# Fitting a nanobody to a stress-response A/B barrel protein

The nanobody covers a patch of helix and neighbouring strand on its target, a stress-response A/B barrel domain-containing protein from Betaproteobacteria. This surface mixes hydrophobic side chains with acidic ones.

Target sequence: MITHVVLLKFKPGVSADSAAAREAHAAMCALPAKVPLIKAWKCGFNTTPDVSGWDYVLVSGFDSREALEAYFDHPDHLKVVALWEPISDLAFGDLDG

Starting nanobody (VHH): EVQLVESGGGLVEAGGSLRLSCVASGLTEPAFRMAWFRQVPGQEREFVSHIWKSWGLTYYADSVKGRFTISRDNAKNAMYLQMNELKPDDTAVYYCAAVGEPKGYSKDPSGYEFWGQGTQVTVSS

Structure prediction before any mutation:
Amino acid sequence: MITHVVLLKFKPGVSADSAAAREAHAAMCALPAKVPLIKAWKCGFNTTPDVSGWDYVLVSGFDSREALEAYFDHPDHLKVVALWEPISDLAFGDLDG
Amino acid sequence: EVQLVESGGGLVEAGGSLRLSCVASGLTEPAFRMAWFRQVPGQEREFVSHIWKSWGLTYYADSVKGRFTISRDNAKNAMYLQMNELKPDDTAVYYCAAVGEPKGYSKDPSGYEFWGQGTQVTVSS
Repeated sequence: MITHVVLLKFKPGVSADSAAAREAHAAMCALPAKVPLIKAWKCGFNTTPDVSGWDYVLVSGFDSREALEAYFDHPDHLKVVALWEPISDLAFGDLDG
Repeated sequence: EVQLVESGGGLVEAGGSLRLSCVASGLTEPAFRMAWFRQVPGQEREFVSHIWKSWGLTYYADSVKGRFTISRDNAKNAMYLQMNELKPDDTAVYYCAAVGEPKGYSKDPSGYEFWGQGTQVTVSS
């Protein structure tokens, strides 16, 4: 099992309450229904953004590195990327287990 | 009309370095993903490296990791490949490729819409 963790930060001028941020969040949360490779999924706004400076958190799970790489190129994942790319900065990390 | 133009190829001794450039014209926005592929005559195009428009996301084929570095300049609509520690096996025509939207398999030629004419890299032993 691979745990894939993503942190997202809105670019200057982008509010968490904006239409763009709400659409990007809704699309992120809808991904498990569209992408069978996803085995675990939790996403949402950071409850302590003032401490870390990061606005949004995704914790996800995949059966293998091959599954994670296939997810990365998945058409539905790329549609979500298109929504987040213009409004955010991103960091991520992966764990075994 | 979108055009990709590669430059920087040439003849170099094993262990040497080259820097490839690719300049895109005709795109209204920077391409979502740009890539380098290479081809030896009689073989399929082989993935070398790709880079996303945003977040600094880069990927490398195992055969070039640690030796090649991809970068891009979105304002110039340009992509670069710094090739160090070159080996005879790196000899190929190197192609610049791009896709305008988030789509397609990133390591497969079919995932790219636009292609350059190629630039020859020859590494002598």

All structures and effects described here are computed predictions, untested in the lab. Numbering runs sequentially along each chain, with no antibody scheme, and every mutation is in the binder.

At the start, binder residues F32 (CDR1), W52 and W55 (CDR2) and P102 (CDR3) gather around the target's L78 and V81. To either side, binder K53 and S54 meet target E85, while binder Y105 and S106 meet target D73. Each variant is made from the baseline, the best design so far, and compared with it.

## The helical face, from D73 to E85

S106→G removes a CDR3 side chain that, along with its backbone, hydrogen-bonds to target D73. Computed binding goes down. Only the backbone bond survives, suggesting that the hydroxyl contributes, though glycine may also loosen the loop.

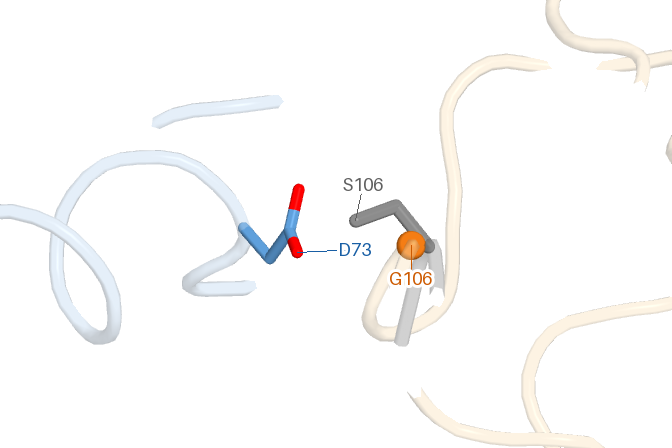
S106→G beside target D73, with the old side chain in gray, the new residue in orange and the target in blue. Only one of the repeated predictions is pictured each time, with dashes for its possible hydrogen bonds; some don't hold up in repeat predictions, and the text doesn't count them.

F32→Y adds a hydroxyl to the ring lying against target L78 and V81, while Y59→V changes a CDR2 residue with no lasting target contact. The pair is predicted to weaken binding. Y32 keeps L78 but trades V81 for a hydrogen bond to D73. Binder R33 gains a salt bridge to D73 and W55 a backbone hydrogen bond to E85, but W52 leaves V81 and K53 loses its salt bridge. The new polar contacts apparently fail to repay those losses.

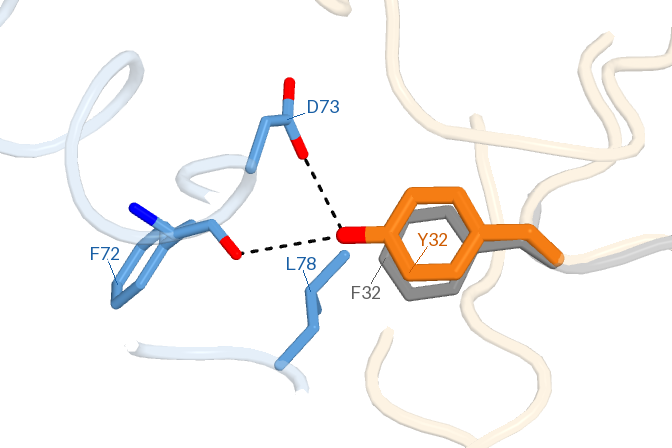
F32→Y near target F72, D73 and L78, with the old binder overlaid on the new pose.

F32→L swaps the same ring, over L78 and V81, for a smaller hydrophobic group. This is predicted to impair binding, and the complex cannot be modelled reliably. Leucine may be too small to cover this part of the helix.

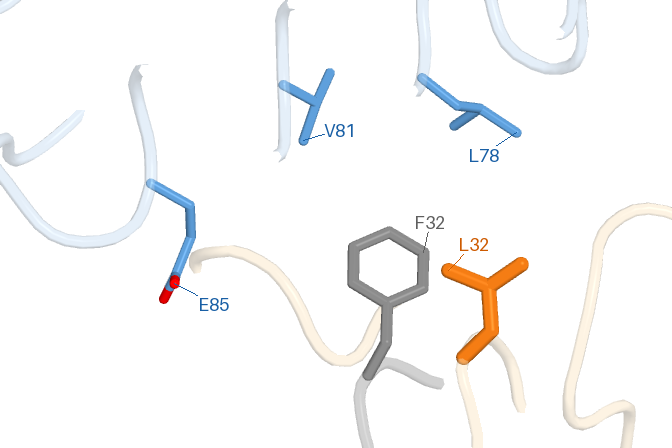
F32→L with target L78, V81 and E85.

S54→R replaces a serine hydrogen-bonded to target E85, and Y105→R replaces a ring resting on D73. Computed binding falls. R54 forms a salt bridge with E85 and hydrogen-bonds to its backbone, but also comes close to the target's positive K11, while R105 hardly reaches D73. Charge repulsion, lost packing or both could be responsible.

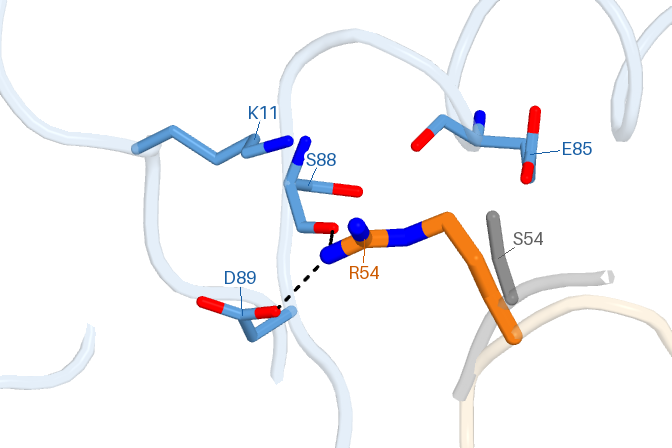
S54→R among target K11, E85, S88 and D89.

## The hydrophobic patch

L57→V shortens a CDR2 side chain touching target F92, and T58→L changes its neighbour, which makes no persistent contact. Computed binding goes up, and both mutations enter the baseline. V57 touches target F72 as well as F92, binder P102 picks up V81, and L58 stays out of contact. A snugger hydrophobic fit is plausible, although neither mutation can be credited alone.

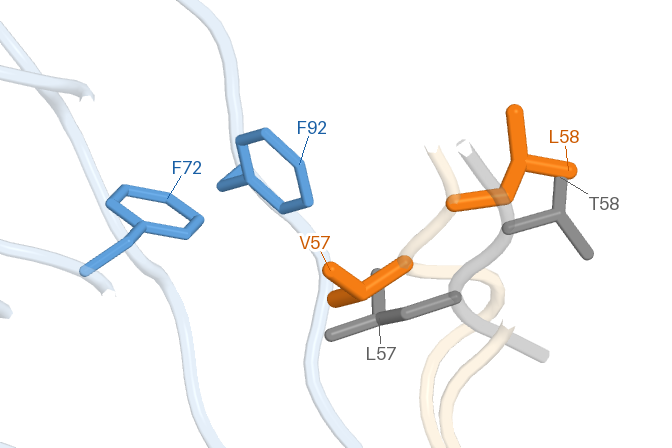
L57→V and T58→L with target F72 and F92.

P102→W puts a bulky ring where proline nestles against target L78, V81 and A82. It is predicted to weaken binding severely, and no trustworthy bound arrangement emerges. Tryptophan probably crowds the helix.

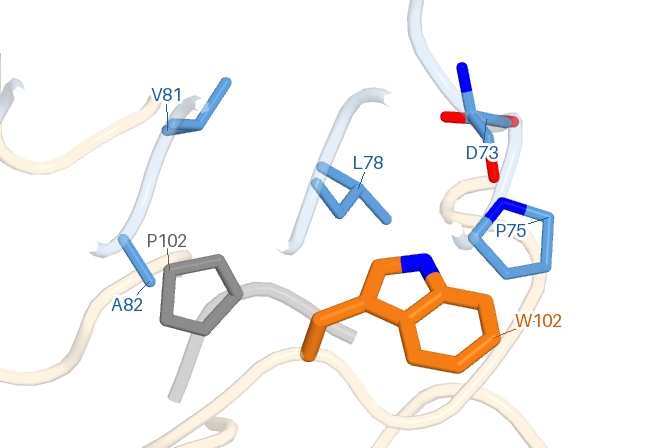
P102→W overlaid on the earlier design's pose, near target L78, V81 and A82.

## The acidic rim and nearby helix

S54→Y enlarges the serine that hydrogen-bonds to target E85. Computed binding drops sharply. Tyrosine touches E85 without that bond, binder W52 loses V81, and W55 loses its hold on target S88 and D89. The large ring seems to disturb how CDR2 sits.

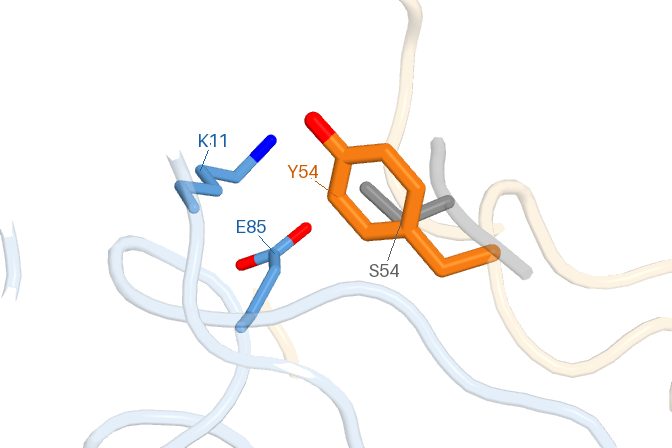
S54→Y beside target K11 and E85.

S106→E puts an acid in place of the serine bonded to target D73. The change is predicted to impair binding greatly, leaving the nanobody's placement uncertain. A longer, negative side chain would likely repel the aspartate.

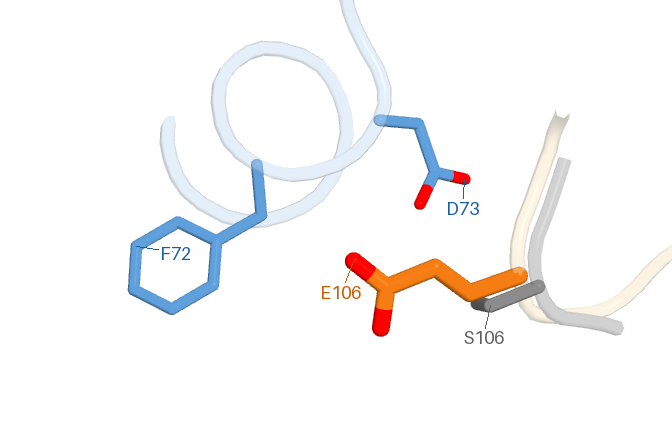
S106→E with target F72 and D73.

K53→P removes the lysine salt-bridged to target E85, while P102→D replaces the proline on L78, V81 and A82. Computed binding falls steeply, with no dependable model of the complex. Either could be at fault: proline gives up the charge pair and constrains CDR2, and aspartate brings charge to a nonpolar surface.

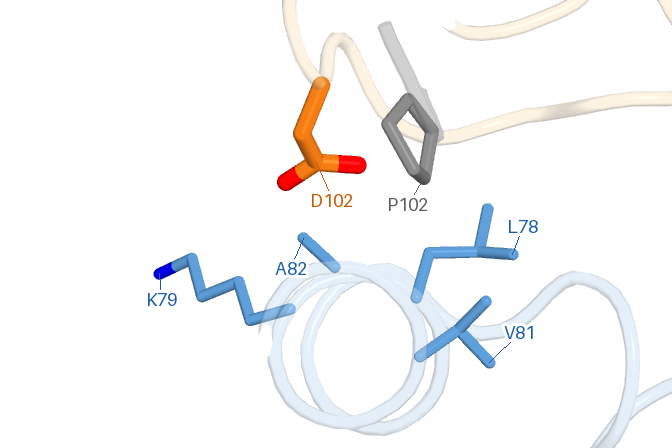
P102→D near target L78, K79, V81 and A82.

Y105→L and S106→V change both the ring resting on target D73 and the serine bonded to it. Together they are predicted to weaken binding greatly, and the new contacts cannot be assigned with confidence. Given the glycine result, the missing serine hydroxyl is a reasonable suspect, but this variant does not isolate it.

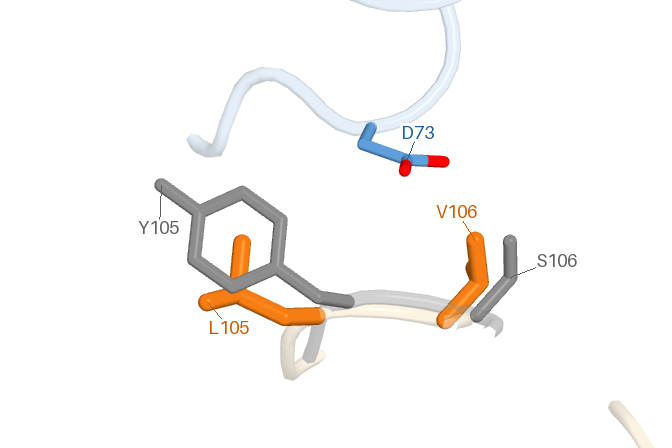
Y105→L and S106→V beside target D73.

S54→G removes the hydroxyl bonded to E85, and Y59→K replaces a tyrosine that, in this baseline, leans on target E69. Computed binding goes down. K59 forms a salt bridge with E69, but G54 only grazes E85. The added charge pair may not make up for the lost serine bond.

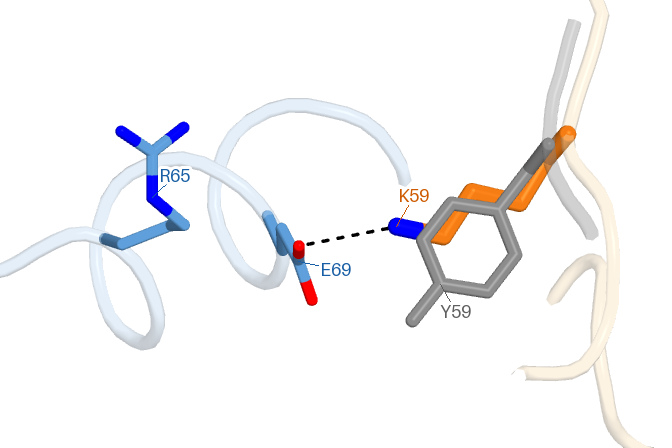
Y59→K with target R65 and E69.

K53→R changes the positive side chain salt-bridged to target E85. It is predicted to strengthen binding and joins the baseline. Arginine keeps the bridge and also lies against E85. Binder F32 now reaches E85 and Y59 hydrogen-bonds to E69, although W52 and V57 lose target F72. Arginine's broad, flat guanidinium group probably engages the glutamate more fully.

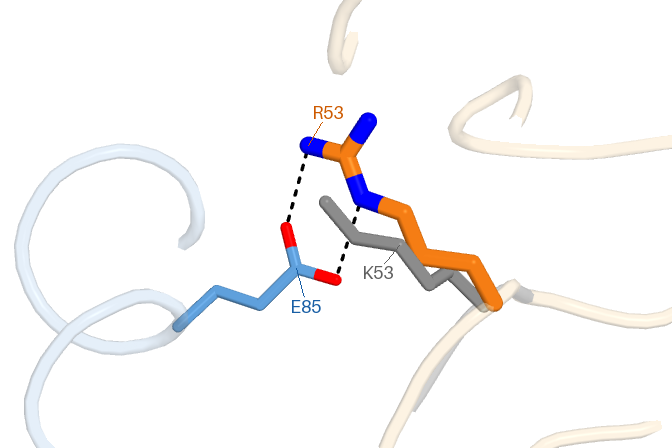
K53→R beside target E85.

S54→R again replaces the serine bonded to E85, this time alongside Y105→F, which trims the hydroxyl from the ring on D73. Computed binding declines. F105 retains its contact, while R54 bridges to E85 and again sits near target K11. That nearby like charge is a plausible cause, though an effect of F105 cannot be excluded.

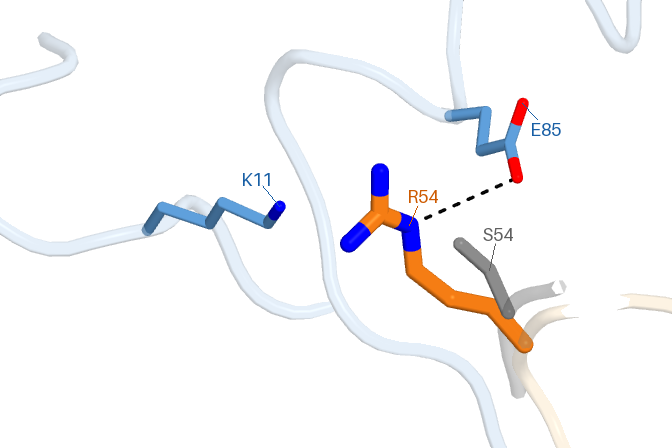
S54→R with target K11 and E85.

S54→M exchanges the same hydrogen-bonding serine for a flexible, nonpolar chain. This is predicted to impair binding. Methionine touches E85 without a hydrogen bond, and binder F32 loses E85, while V57 firms up against F92. Since methionine is uncharged, repulsion seems unlikely to be the whole story at this position.

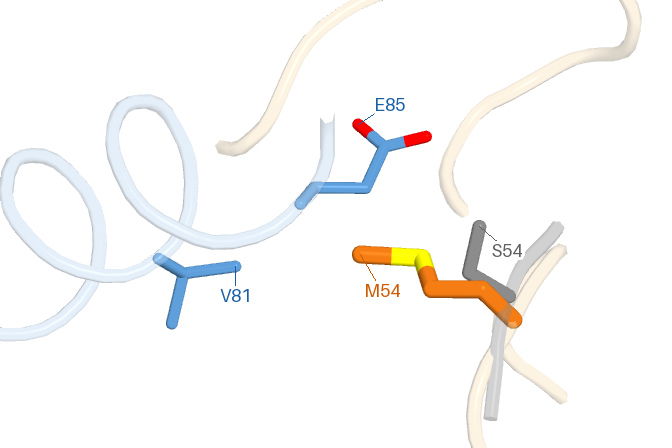
S54→M near target V81 and E85.

## Around F72, V81 and the flanking acids

V57→I lengthens a side chain that only brushes target F92 in the current baseline, and P102→M replaces the proline on L78, V81 and A82. Computed binding is essentially unchanged, so neither is kept. I57 contacts F72 and F92, M102 exchanges L78 for E85, and binder F32 loses V81 and E85. The gains and losses may cancel.

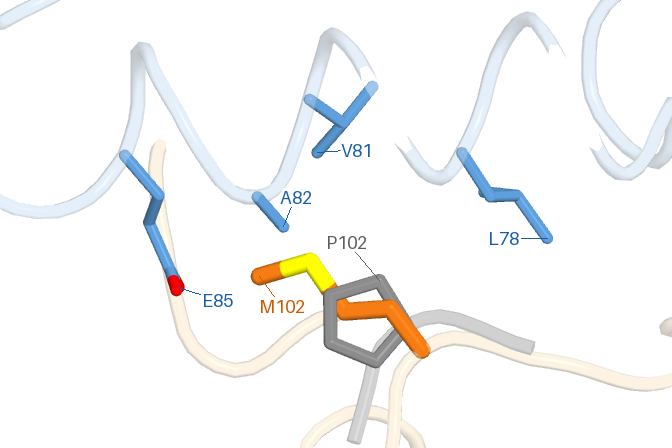
P102→M among target L78, V81, A82 and E85.

W52→Y shrinks the ring on target V81, while K107→R alters a CDR3 lysine salt-bridged to E69. Computed binding goes down a long way. R107 preserves the bridge, but Y52 touches F72 instead of V81. Binder F32 also loses E85, and W55 loses S88 and D89. This pattern suggests that W52 helps seat its neighbours, though the mutations are not tested separately.

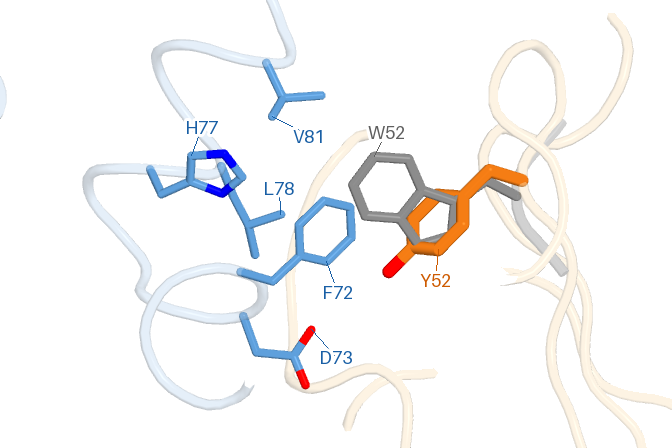
W52→Y with target F72, D73, H77, L78 and V81.

S54→I and S106→D replace the serines hydrogen-bonded to target E85 and D73, respectively. The combination is predicted to impair binding severely and yields no reliable structure. Isoleucine's side chain cannot hydrogen-bond, and aspartate likely repels D73, so both ends of the interface may suffer.

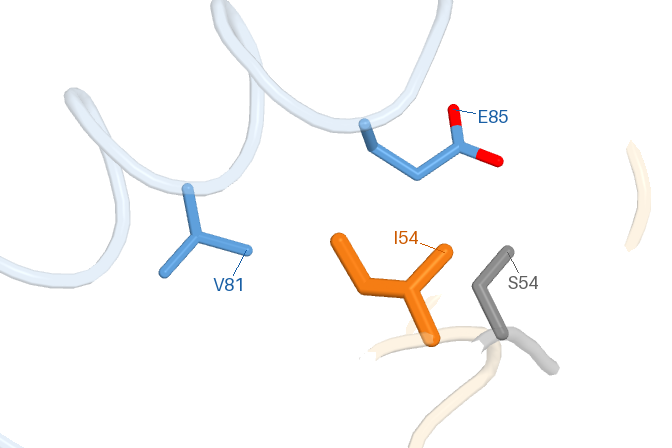
S54→I beside target V81 and E85.

F32→L returns on a baseline where the phenylalanine touches target E85 as well as L78 and V81. Computed binding plunges. Leucine makes no sustained contact with the target, supporting the idea that this position needs the ring's reach.

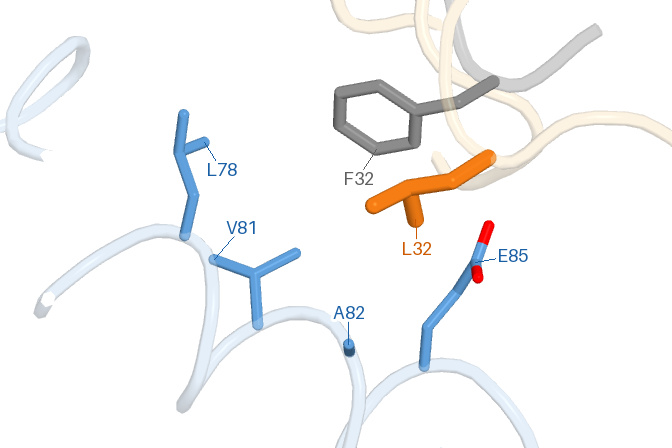
F32→L near target L78, V81, A82 and E85.

Y59→S removes a tyrosine that touches and hydrogen-bonds to target E69, and Y105→L replaces the ring on D73. The pair is predicted to strengthen binding, and both are kept. S59 has no lasting target contact and L105 still rests on D73, while binder W52 regains F72 and V57 settles against F72 and F92. Smaller side chains may let CDR2 sit closer, though their separate contributions are unknown. Leucine's acceptability here also points toward S106→V as the problem in the earlier pairing.

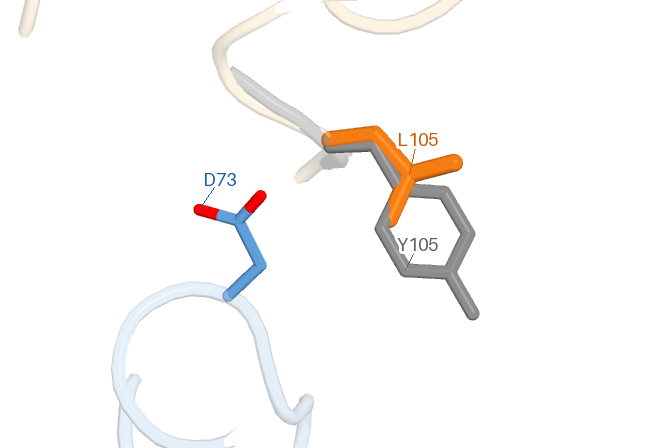
Y105→L beside target D73.

## The interface as a whole

The best design carries K53→R, L57→V, T58→L, Y59→S and Y105→L, and its computed binding is far better than that of the starting nanobody.

Final sequence: EVQLVESGGGLVEAGGSLRLSCVASGLTEPAFRMAWFRQVPGQEREFVSHIWRSWGVLSYADSVKGRFTISRDNAKNAMYLQMNELKPDDTAVYYCAAVGEPKGLSKDPSGYEFWGQGTQVTVSS

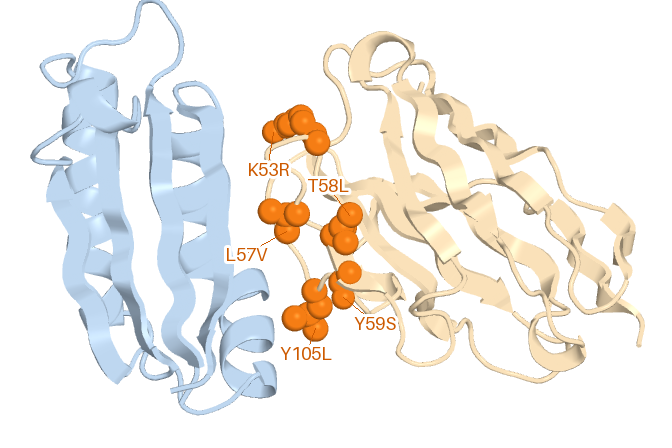
The final complex, with the target in pale blue, the binder in pale orange and the changed side chains as orange spheres.

The predictions favor a hydrophobic centre over target L78 and V81, built from binder F32, W52 and P102, with W55 spanning from the helix to the strand at S88 to L90. A branched aliphatic residue at binder position 57 suits target F72 and F92. Around that centre, they favor arginine at 53 and serine at 54 for target E85, and serine at 106 for D73. Binder K107 pairs with E69, although its charge is never removed to test its worth. Neither 59 nor 105 appears to need tyrosine, at least when changed together.

The predictions argue against replacing either of the hydrogen-bonding serines, shrinking the rings at 32 and 52, or putting tryptophan at 102, and probably aspartate too. They also disfavor an acid facing target D73 and, less certainly, a positive charge near K11. On this surface, an extra salt bridge is no assurance of better computed binding when it costs existing packing or a well-placed hydroxyl.